The target is a DRTGG domain-containing protein, with this sequence: MGLTLSEVCEILEAEVFVGKEKMDRPFEAGFAADLMSDLLHLPTSGALLLSGLNNIQVLKSSVISGVGGVVLVRGKRPSKELIEEAEKHGLPLLATTFTMFTSCGRLFREGLRGVEDRL

The starting binder is a nanobody (VHH): EVQLVESGGGLVQPGGSLRLSCAASGFRFDIDRMSWVRQAPGKGLEWVADITNLGRYTYYVDSVKGRFTISRDNAKKSLYLQMNSLRAEDTAVYYCARLGIRYEGYWYIDHRGQGTLVTVSS

The predicted pose of the binder on its target:
């Protein structure tokens, strides 16, 4: 009960910037957050993060929290700096043109659960 | 090198059927969105159908809905177009195309093959 990175890419019609070699990686849980404090207080290890922020701090916090992959929403393309940081840590980085609500809804409909299920 | 090779075109009567195939090589097929596009004699390129990288979603131009079915077999690196109830206006060169997502959310053709001719005529 979960989605592979390849399925996430398909469901979100996403572009893959980092992690093409990790498309079989499974995700059982996801969450949407733009605040670093949310990353620190939720059980996010291995989870898929959806974020509207195209900045290096979100990525660095994702690495520290053990997040398994990051999706940028609303058509924001990652900067070269962000791509390079994701590559350094082997952290999958995707982008979709869908809004946050649509992205979460599509993934939840297809079986991705919230990180709250781990509580 | 990316290669896309179409086959299955030919001459068919109105109301008939054809199945087009596209053999892909030189890239990881299962991560790319694919499309069939066509060009009628003396006309511009028309988008016919797309399919997402694992085949979960398909999309069609209105003029072919209910008659054409796009599909893919990622194990065989192949894309297909089943064309039923063919009409004279379906006469065109059909191209297999790999799509890149790029430009404010619009898909564009990254690569296409040389095409296969479909002629619908009595």
């Amino acid at each position: 009960m979960g989605l592979t990175l390849s399925e996430v890419c398909e469901i979100l019609e996403a572009e893959v910037f980092v992690g093409k070699e990790k498309m079989d990686r499974p995700f059982e849980a996801g969450f949407a957050a733009d605040l670093m404090s949310d990353l620190l207080h939720l059980p996010t290890s291995g989870a898929l993060l959806l974020s509207g922020l195209n900045n290096i701090q979100v990525l660095k916090s994702s690495v520290i929290s053990g997040v398994g992959g990051v999706v940028l929403v609303r058509g924001k393309r990652p900067s070269k700096e962000l791509i390079e940081e994701a590559e350094k840590h082997g952290l999958p980085l995707l982008a979709t043109t869908f809004t946050m609500f649509t992205s979460c809804g599509r993934l939840f409909r297809e079986g991705l659960r919230g990180v709250e299920d781990r509580l | 090198e990316v290669q896309l090779v179409e086959s299955g075109g030919g001459l068919v009567q109105p109301g008939g059927s054809l199945r087009l195939s596209c053999a892909a090589s030189g890239f990881r097929f299962d991560i790319d969105r694919m499309s069939w596009v066509r060009q009628a004699p003396g006309k511009g390129l028309e988008w016919v159908a797309d399919i997402t990288n694992l085949g979960r979603y398909t999309y069609y131009v209105d003029s072919v809905k209910g008659r054409f079915t796009i599909s893919r077999d990622n194990a065989k690196k192949s894309l297909y177009l089943q064309m039923n109830s063919l009409r004279a206006e379906d006469t065109a060169v059909y191209y297999c195309a790999r799509l890149g997502i790029r430009y404010e959310g619009y898909w564009y053709i990254d690569h296409r093959g040389q095409g296969t001719l479909v002629t619908v005529s009595s």

The site is largely acidic. The target presents Glu10 on a helix, Glu13 in a loop and Glu15 on a strand, with Lys20 and Met23 in another loop. The nanobody's CDR2 gathers around target Glu10, CDR1 reaches Glu13, Lys20 and Met23, and CDR3 meets Glu15. Numbering is sequential along each chain and follows no antibody scheme.

All structures and effects on binding here are computed predictions, not measurements. Each variant is built on and compared with the template, the best design so far.

Y59D replaces a CDR2 tyrosine that lies against target Glu13 and hydrogen-bonds to it. Predicted binding is reduced. The variant cannot be placed reliably on the target, plausibly because aspartate removes the ring and brings a negative charge toward the glutamate.

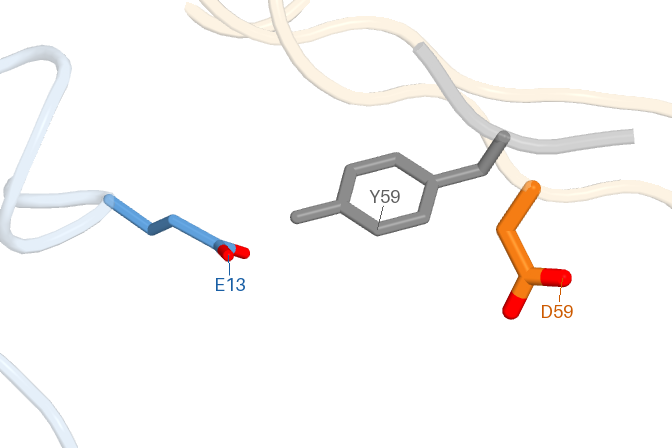
Y59D beside target Glu13, with the old side chain gray, the new one orange and the target's residues blue. These views use one predicted model apiece and draw its polar contacts as dashes; only those that persist from model to model count as bonds in the text.

N53P/Y57N changes two CDR2 residues: Asn53 touches target Glu10, and Tyr57 touches Glu10 and Ile11. This variant is predicted to bind far worse, and its position on the target is uncertain. Proline may distort the loop and asparagine may lose the ring's packing, but the two effects cannot be separated.

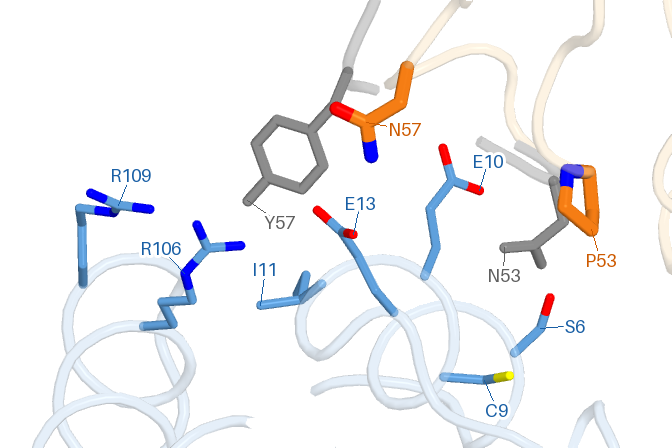
N53P/Y57N with target Ser6, Cys9, Glu10, Ile11 and their neighbors.

Y57T/G105R replaces the same tyrosine along with a CDR3 glycine that grazes target Thr97. Predicted binding is essentially unchanged, so the template stays. Thr57 gives up the ring's packing and makes a backbone hydrogen bond to target Glu10, while Arg105 rests on Thr97. Binder Ile31 gains contact with target Val16, but binder Arg56 loses its salt bridge to target Glu110. The gains and losses may cancel.

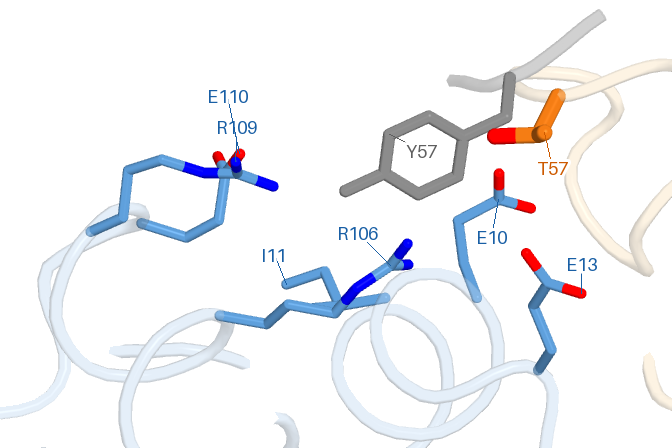
Y57T among target Glu10, Ile11, Glu13, Arg106, Arg109 and Glu110.

T52Y changes a CDR2 threonine that hydrogen-bonds to target Glu10 and sits against both Glu10 and Glu13. Predicted binding is sharply reduced, and no dependable complex emerges. A tyrosine ring is probably too large for a spot where a short side chain already reaches the glutamate.

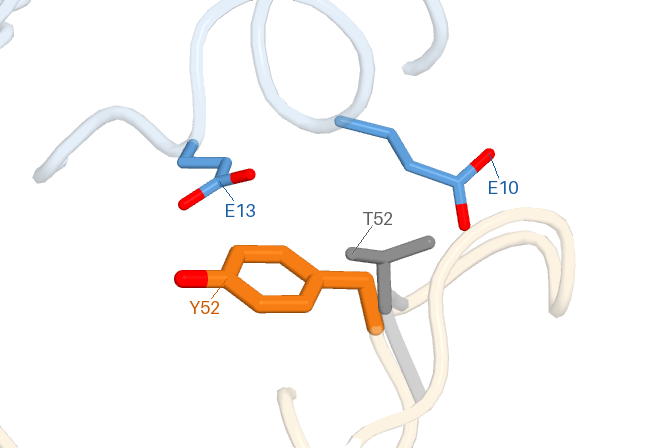
T52Y with target Glu10 and Glu13.

In I31M/I101A, the CDR1 isoleucine being replaced touches target Lys20 and Met23, and the CDR3 one touches Glu15. Predicted binding is improved, and this variant becomes the template. Met31 keeps the old contacts and extends to target Leu5, Ser6, Cys9 and Val16, whereas Ala101 hardly reaches Glu15. Binder Asp30 now meets target Met23, and binder Asp32 forms a salt bridge with Lys20. The longer, flexible methionine seems to fill a largely nonpolar patch, although neither change is tested alone.

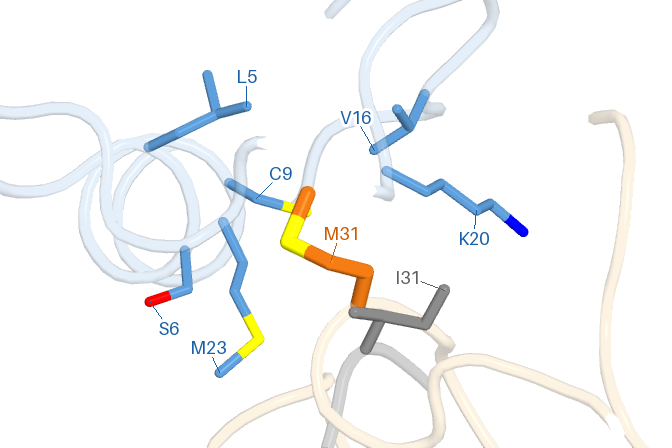
I31M among target Leu5, Ser6, Cys9, Val16, Lys20 and Met23.

T52A/R102N removes the threonine's hydrogen bond to target Glu10 and replaces a CDR3 arginine that leans on target Thr97 and bonds through its backbone to Glu15 and Arg77. The pair is predicted to bind far worse, with no trustworthy placement. Losing the threonine hydroxyl is a plausible cause, but the change at 102 may contribute.

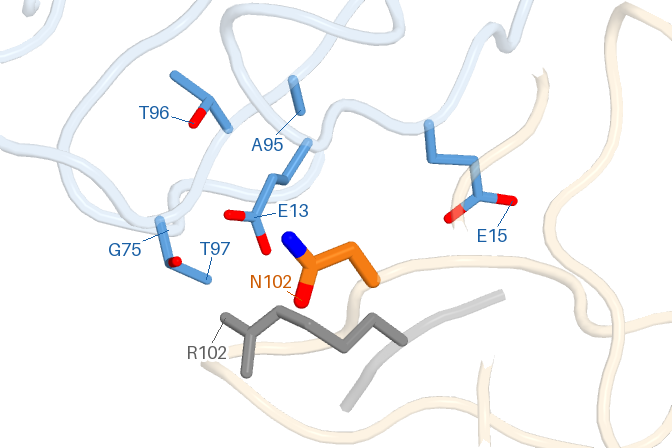
R102N near target Glu13, Glu15, Gly75, Ala95, Thr96 and Thr97.

A101I/R102S restores isoleucine where alanine only brushes target Glu15, and replaces that same arginine next to Glu15, Arg77 and Thr97. Predicted binding is greatly improved, and both changes enter the template. Ile101 now makes the backbone hydrogen bonds to target Glu15 and Arg77 and packs against Glu15, Lys76 and Ala95. Ser102 pairs its backbone with that of Arg77, which binder Tyr103 also contacts. Ile101 lacks these bonds in the starting design, so a smaller neighbor may let the loop settle differently, though serine's share is not isolated.

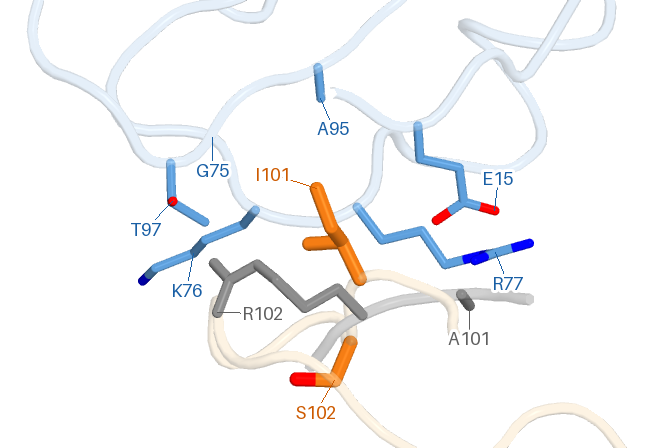
A101I/R102S with target Glu15, Gly75, Lys76, Arg77, Ala95 and Thr97.

R28F changes a CDR1 arginine that hydrogen-bonds to the backbone of target Lys20 and touches Lys20 and Met23. The variant is predicted to bind better and becomes the template. Phe28 lies against target Lys20 and Glu21. In CDR3, Ile101 trades target Lys76 for Thr96, and Ser102 loses its bond to Arg77. The ring probably suits the hydrocarbon stems of Lys20 and Glu21, and it avoids placing a positive charge beside the lysine.

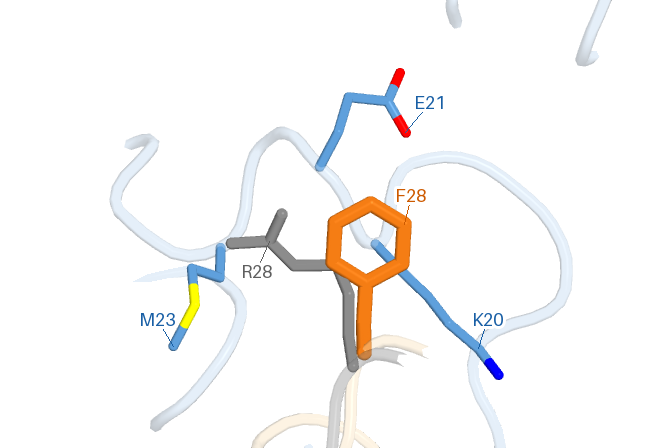
R28F beside target Lys20, Glu21 and Met23.

F28D/N53W removes that ring from target Lys20 and Glu21 and also replaces binder Asn53, which in this template touches target Cys9 and Glu10 and hydrogen-bonds to the backbone of Ser6 and Glu10. Predicted binding falls steeply, leaving no reliable contacts to read. Aspartate could be repelled by target Glu21, and tryptophan could crowd the helix; either might be enough.

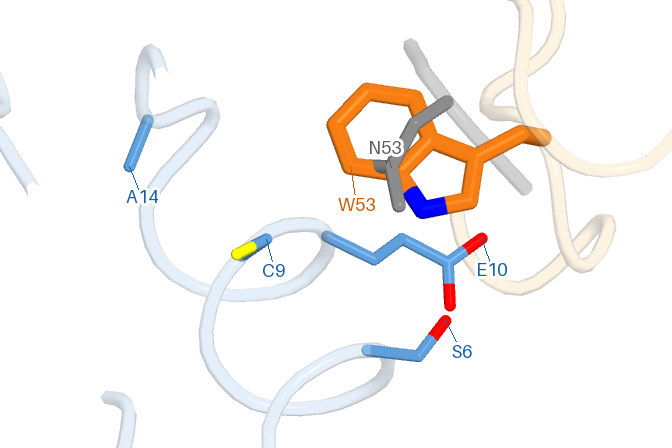
N53W with target Ser6, Cys9, Glu10 and Ala14.

Y59W puts a larger ring in place of the tyrosine that packs against and hydrogen-bonds to target Glu13. Predicted binding is reduced. Trp59 still touches Glu13 but makes no hydrogen bond, and binder Thr52 and Tyr57 lose their contact with that glutamate. Together with Y59D, this suggests that the position needs both a ring and a well-placed hydroxyl.

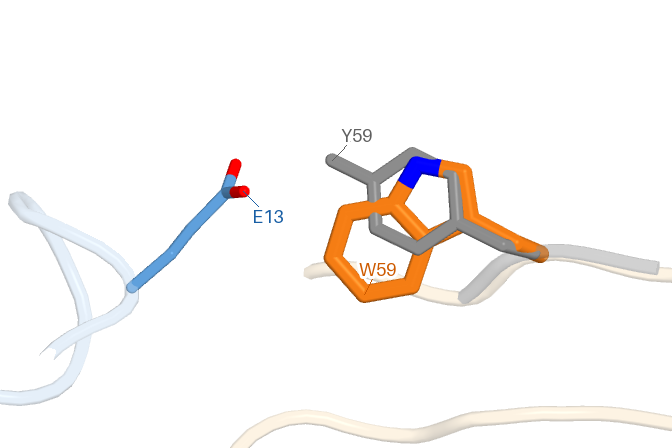
Y59W next to target Glu13.

Y108F takes the hydroxyl off a CDR3 tyrosine that only skims target Arg77. Predicted binding is about the same, and the template keeps tyrosine. Phe108 is just as peripheral, so this hydroxyl appears to add little.

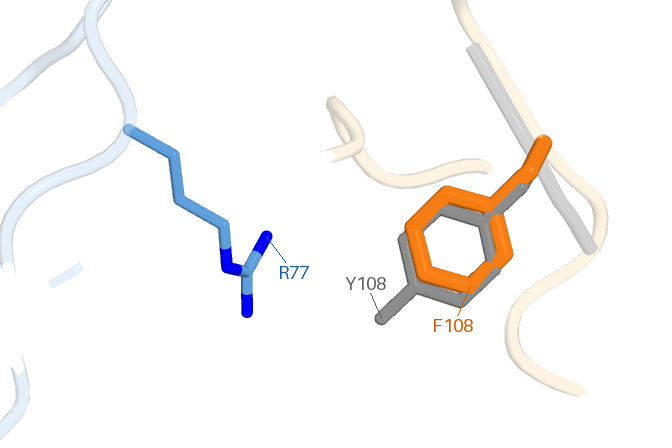
Y108F near target Arg77.

N53S shortens the asparagine that bonds to the target backbone at Ser6 and Glu10. The result is a large reduction in predicted binding. Ser53 holds no consistent contact, binder Met31 loses target Leu5, and binder Leu54 loses Glu7. Serine is likely too short to replace the amide that fastens CDR2 to the helix.

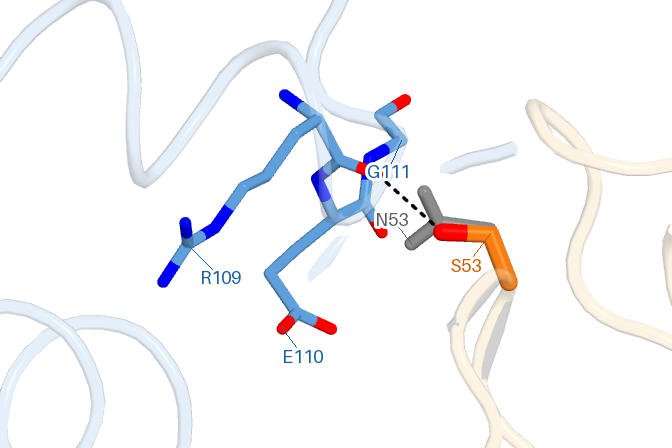
N53S with target Arg109, Glu110 and Gly111, the old binder overlaid on the new pose.

N53D keeps the shape of that helix-contacting asparagine but turns its amide into a carboxylate. The variant is predicted to bind far worse and finds no convincing position. Aspartate's side chain cannot donate hydrogen bonds to backbone carbonyls, and it adds negative charge near target Glu10. Asparagine's reach and ability to donate both seem to matter.

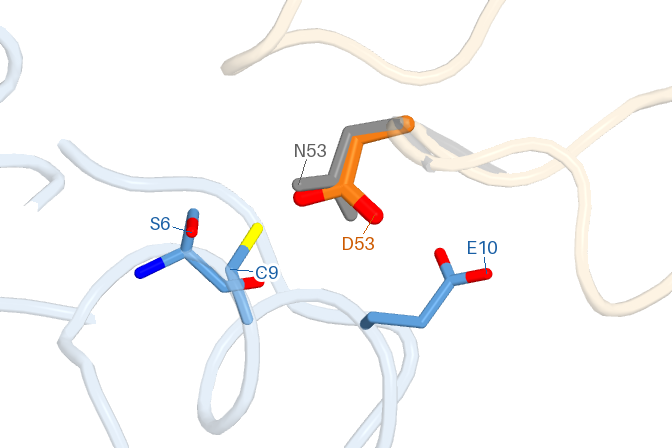
N53D overlaid on the template's pose, with target Ser6, Cys9 and Glu10.

L54R/Y103L replaces a CDR2 leucine lying across target Ser6, Glu7 and Glu10, and a CDR3 tyrosine resting on Arg77. Predicted binding is reduced. Both new residues keep those contacts, and Arg54 adds a hydrogen bond to target Ser6. Binder Asn53 loses its own backbone bond to Glu10, and binder Ile101 loses Thr96, but the contacts do not clearly explain the decline.

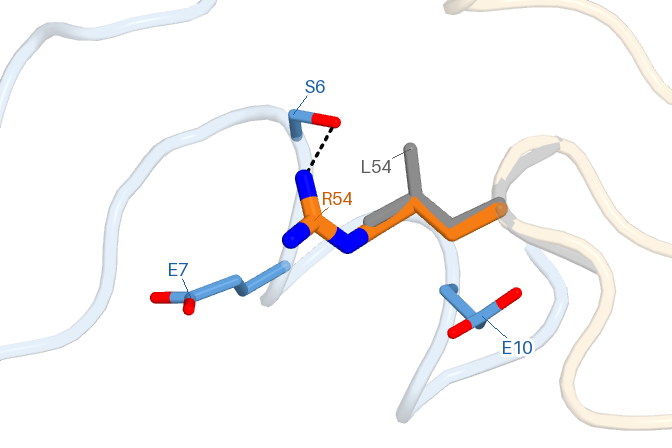
L54R with target Ser6, Glu7 and Glu10.

Y57T/G100P changes the tyrosine now packed against target Glu10 and Glu13, and a CDR3 glycine at the edge of Glu15. Predicted binding is strongly reduced. Both new residues make only glancing contact. Binder Arg33 loses its salt bridge to target Glu13, Gly55 its backbone bond to Glu10, and Trp107 its contact with Ala14, although binder Tyr103 gains Gly75 and Thr97. Since Y57T is tolerated alongside G105R, the rigid proline is the likelier cause, but that comparison involves a different template and partner change.

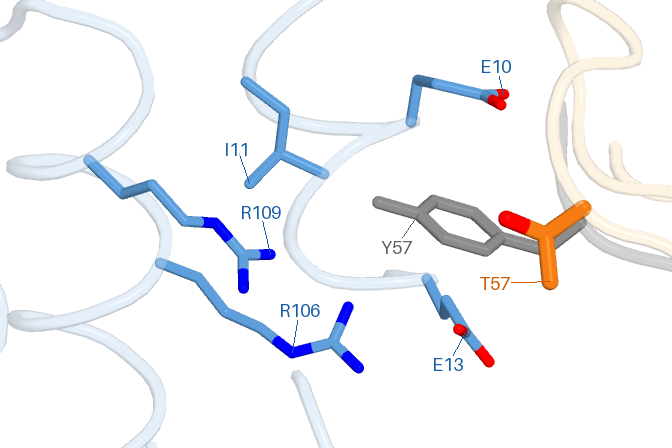
Y57T with target Glu10, Ile11, Glu13, Arg106 and Arg109.

The best design overall carries R28F/I31M/R102S, retains Ile101, and is predicted to bind far better than the start, with a confidently modelled interface: EVQLVESGGGLVQPGGSLRLSCAASGFFFDMDRMSWVRQAPGKGLEWVADITNLGRYTYYVDSVKGRFTISRDNAKKSLYLQMNSLRAEDTAVYYCARLGISYEGYWYIDHRGQGTLVTVSS

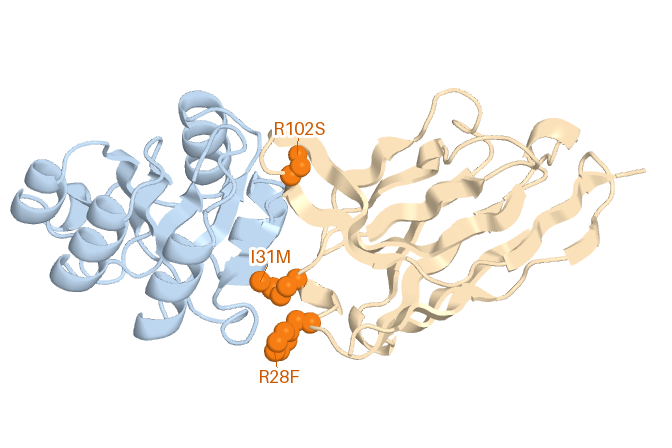
The final complex, with the target pale blue, the binder pale orange and the R28F/I31M/R102S side chains as orange spheres.

For this target, the predictions favor a CDR2 that fits closely around target Glu10, offering backbone hydrogen bonds from binder positions 53 to 56, a small hydroxyl-bearing threonine at 52 and an asparagine amide at 53. Target Glu13 pairs with binder Tyr59 and Arg33. In CDR1, they favor an aromatic ring at 28 against target Lys20 and Glu21, and apparently a long, flexible nonpolar side chain at 31. In CDR3, they favor isoleucine at 101 with a small serine beside it, the loop's backbone engaging target Glu15 and Arg77. Binder position 108 can do without its hydroxyl.

The predictions argue against acidic residues at binder positions 53 and 59, bulk at 52, and replacements that sacrifice the side-chain hydrogen bonds at these positions. Proline at 53 or 100 also looks unfavorable, though each appears only alongside another change.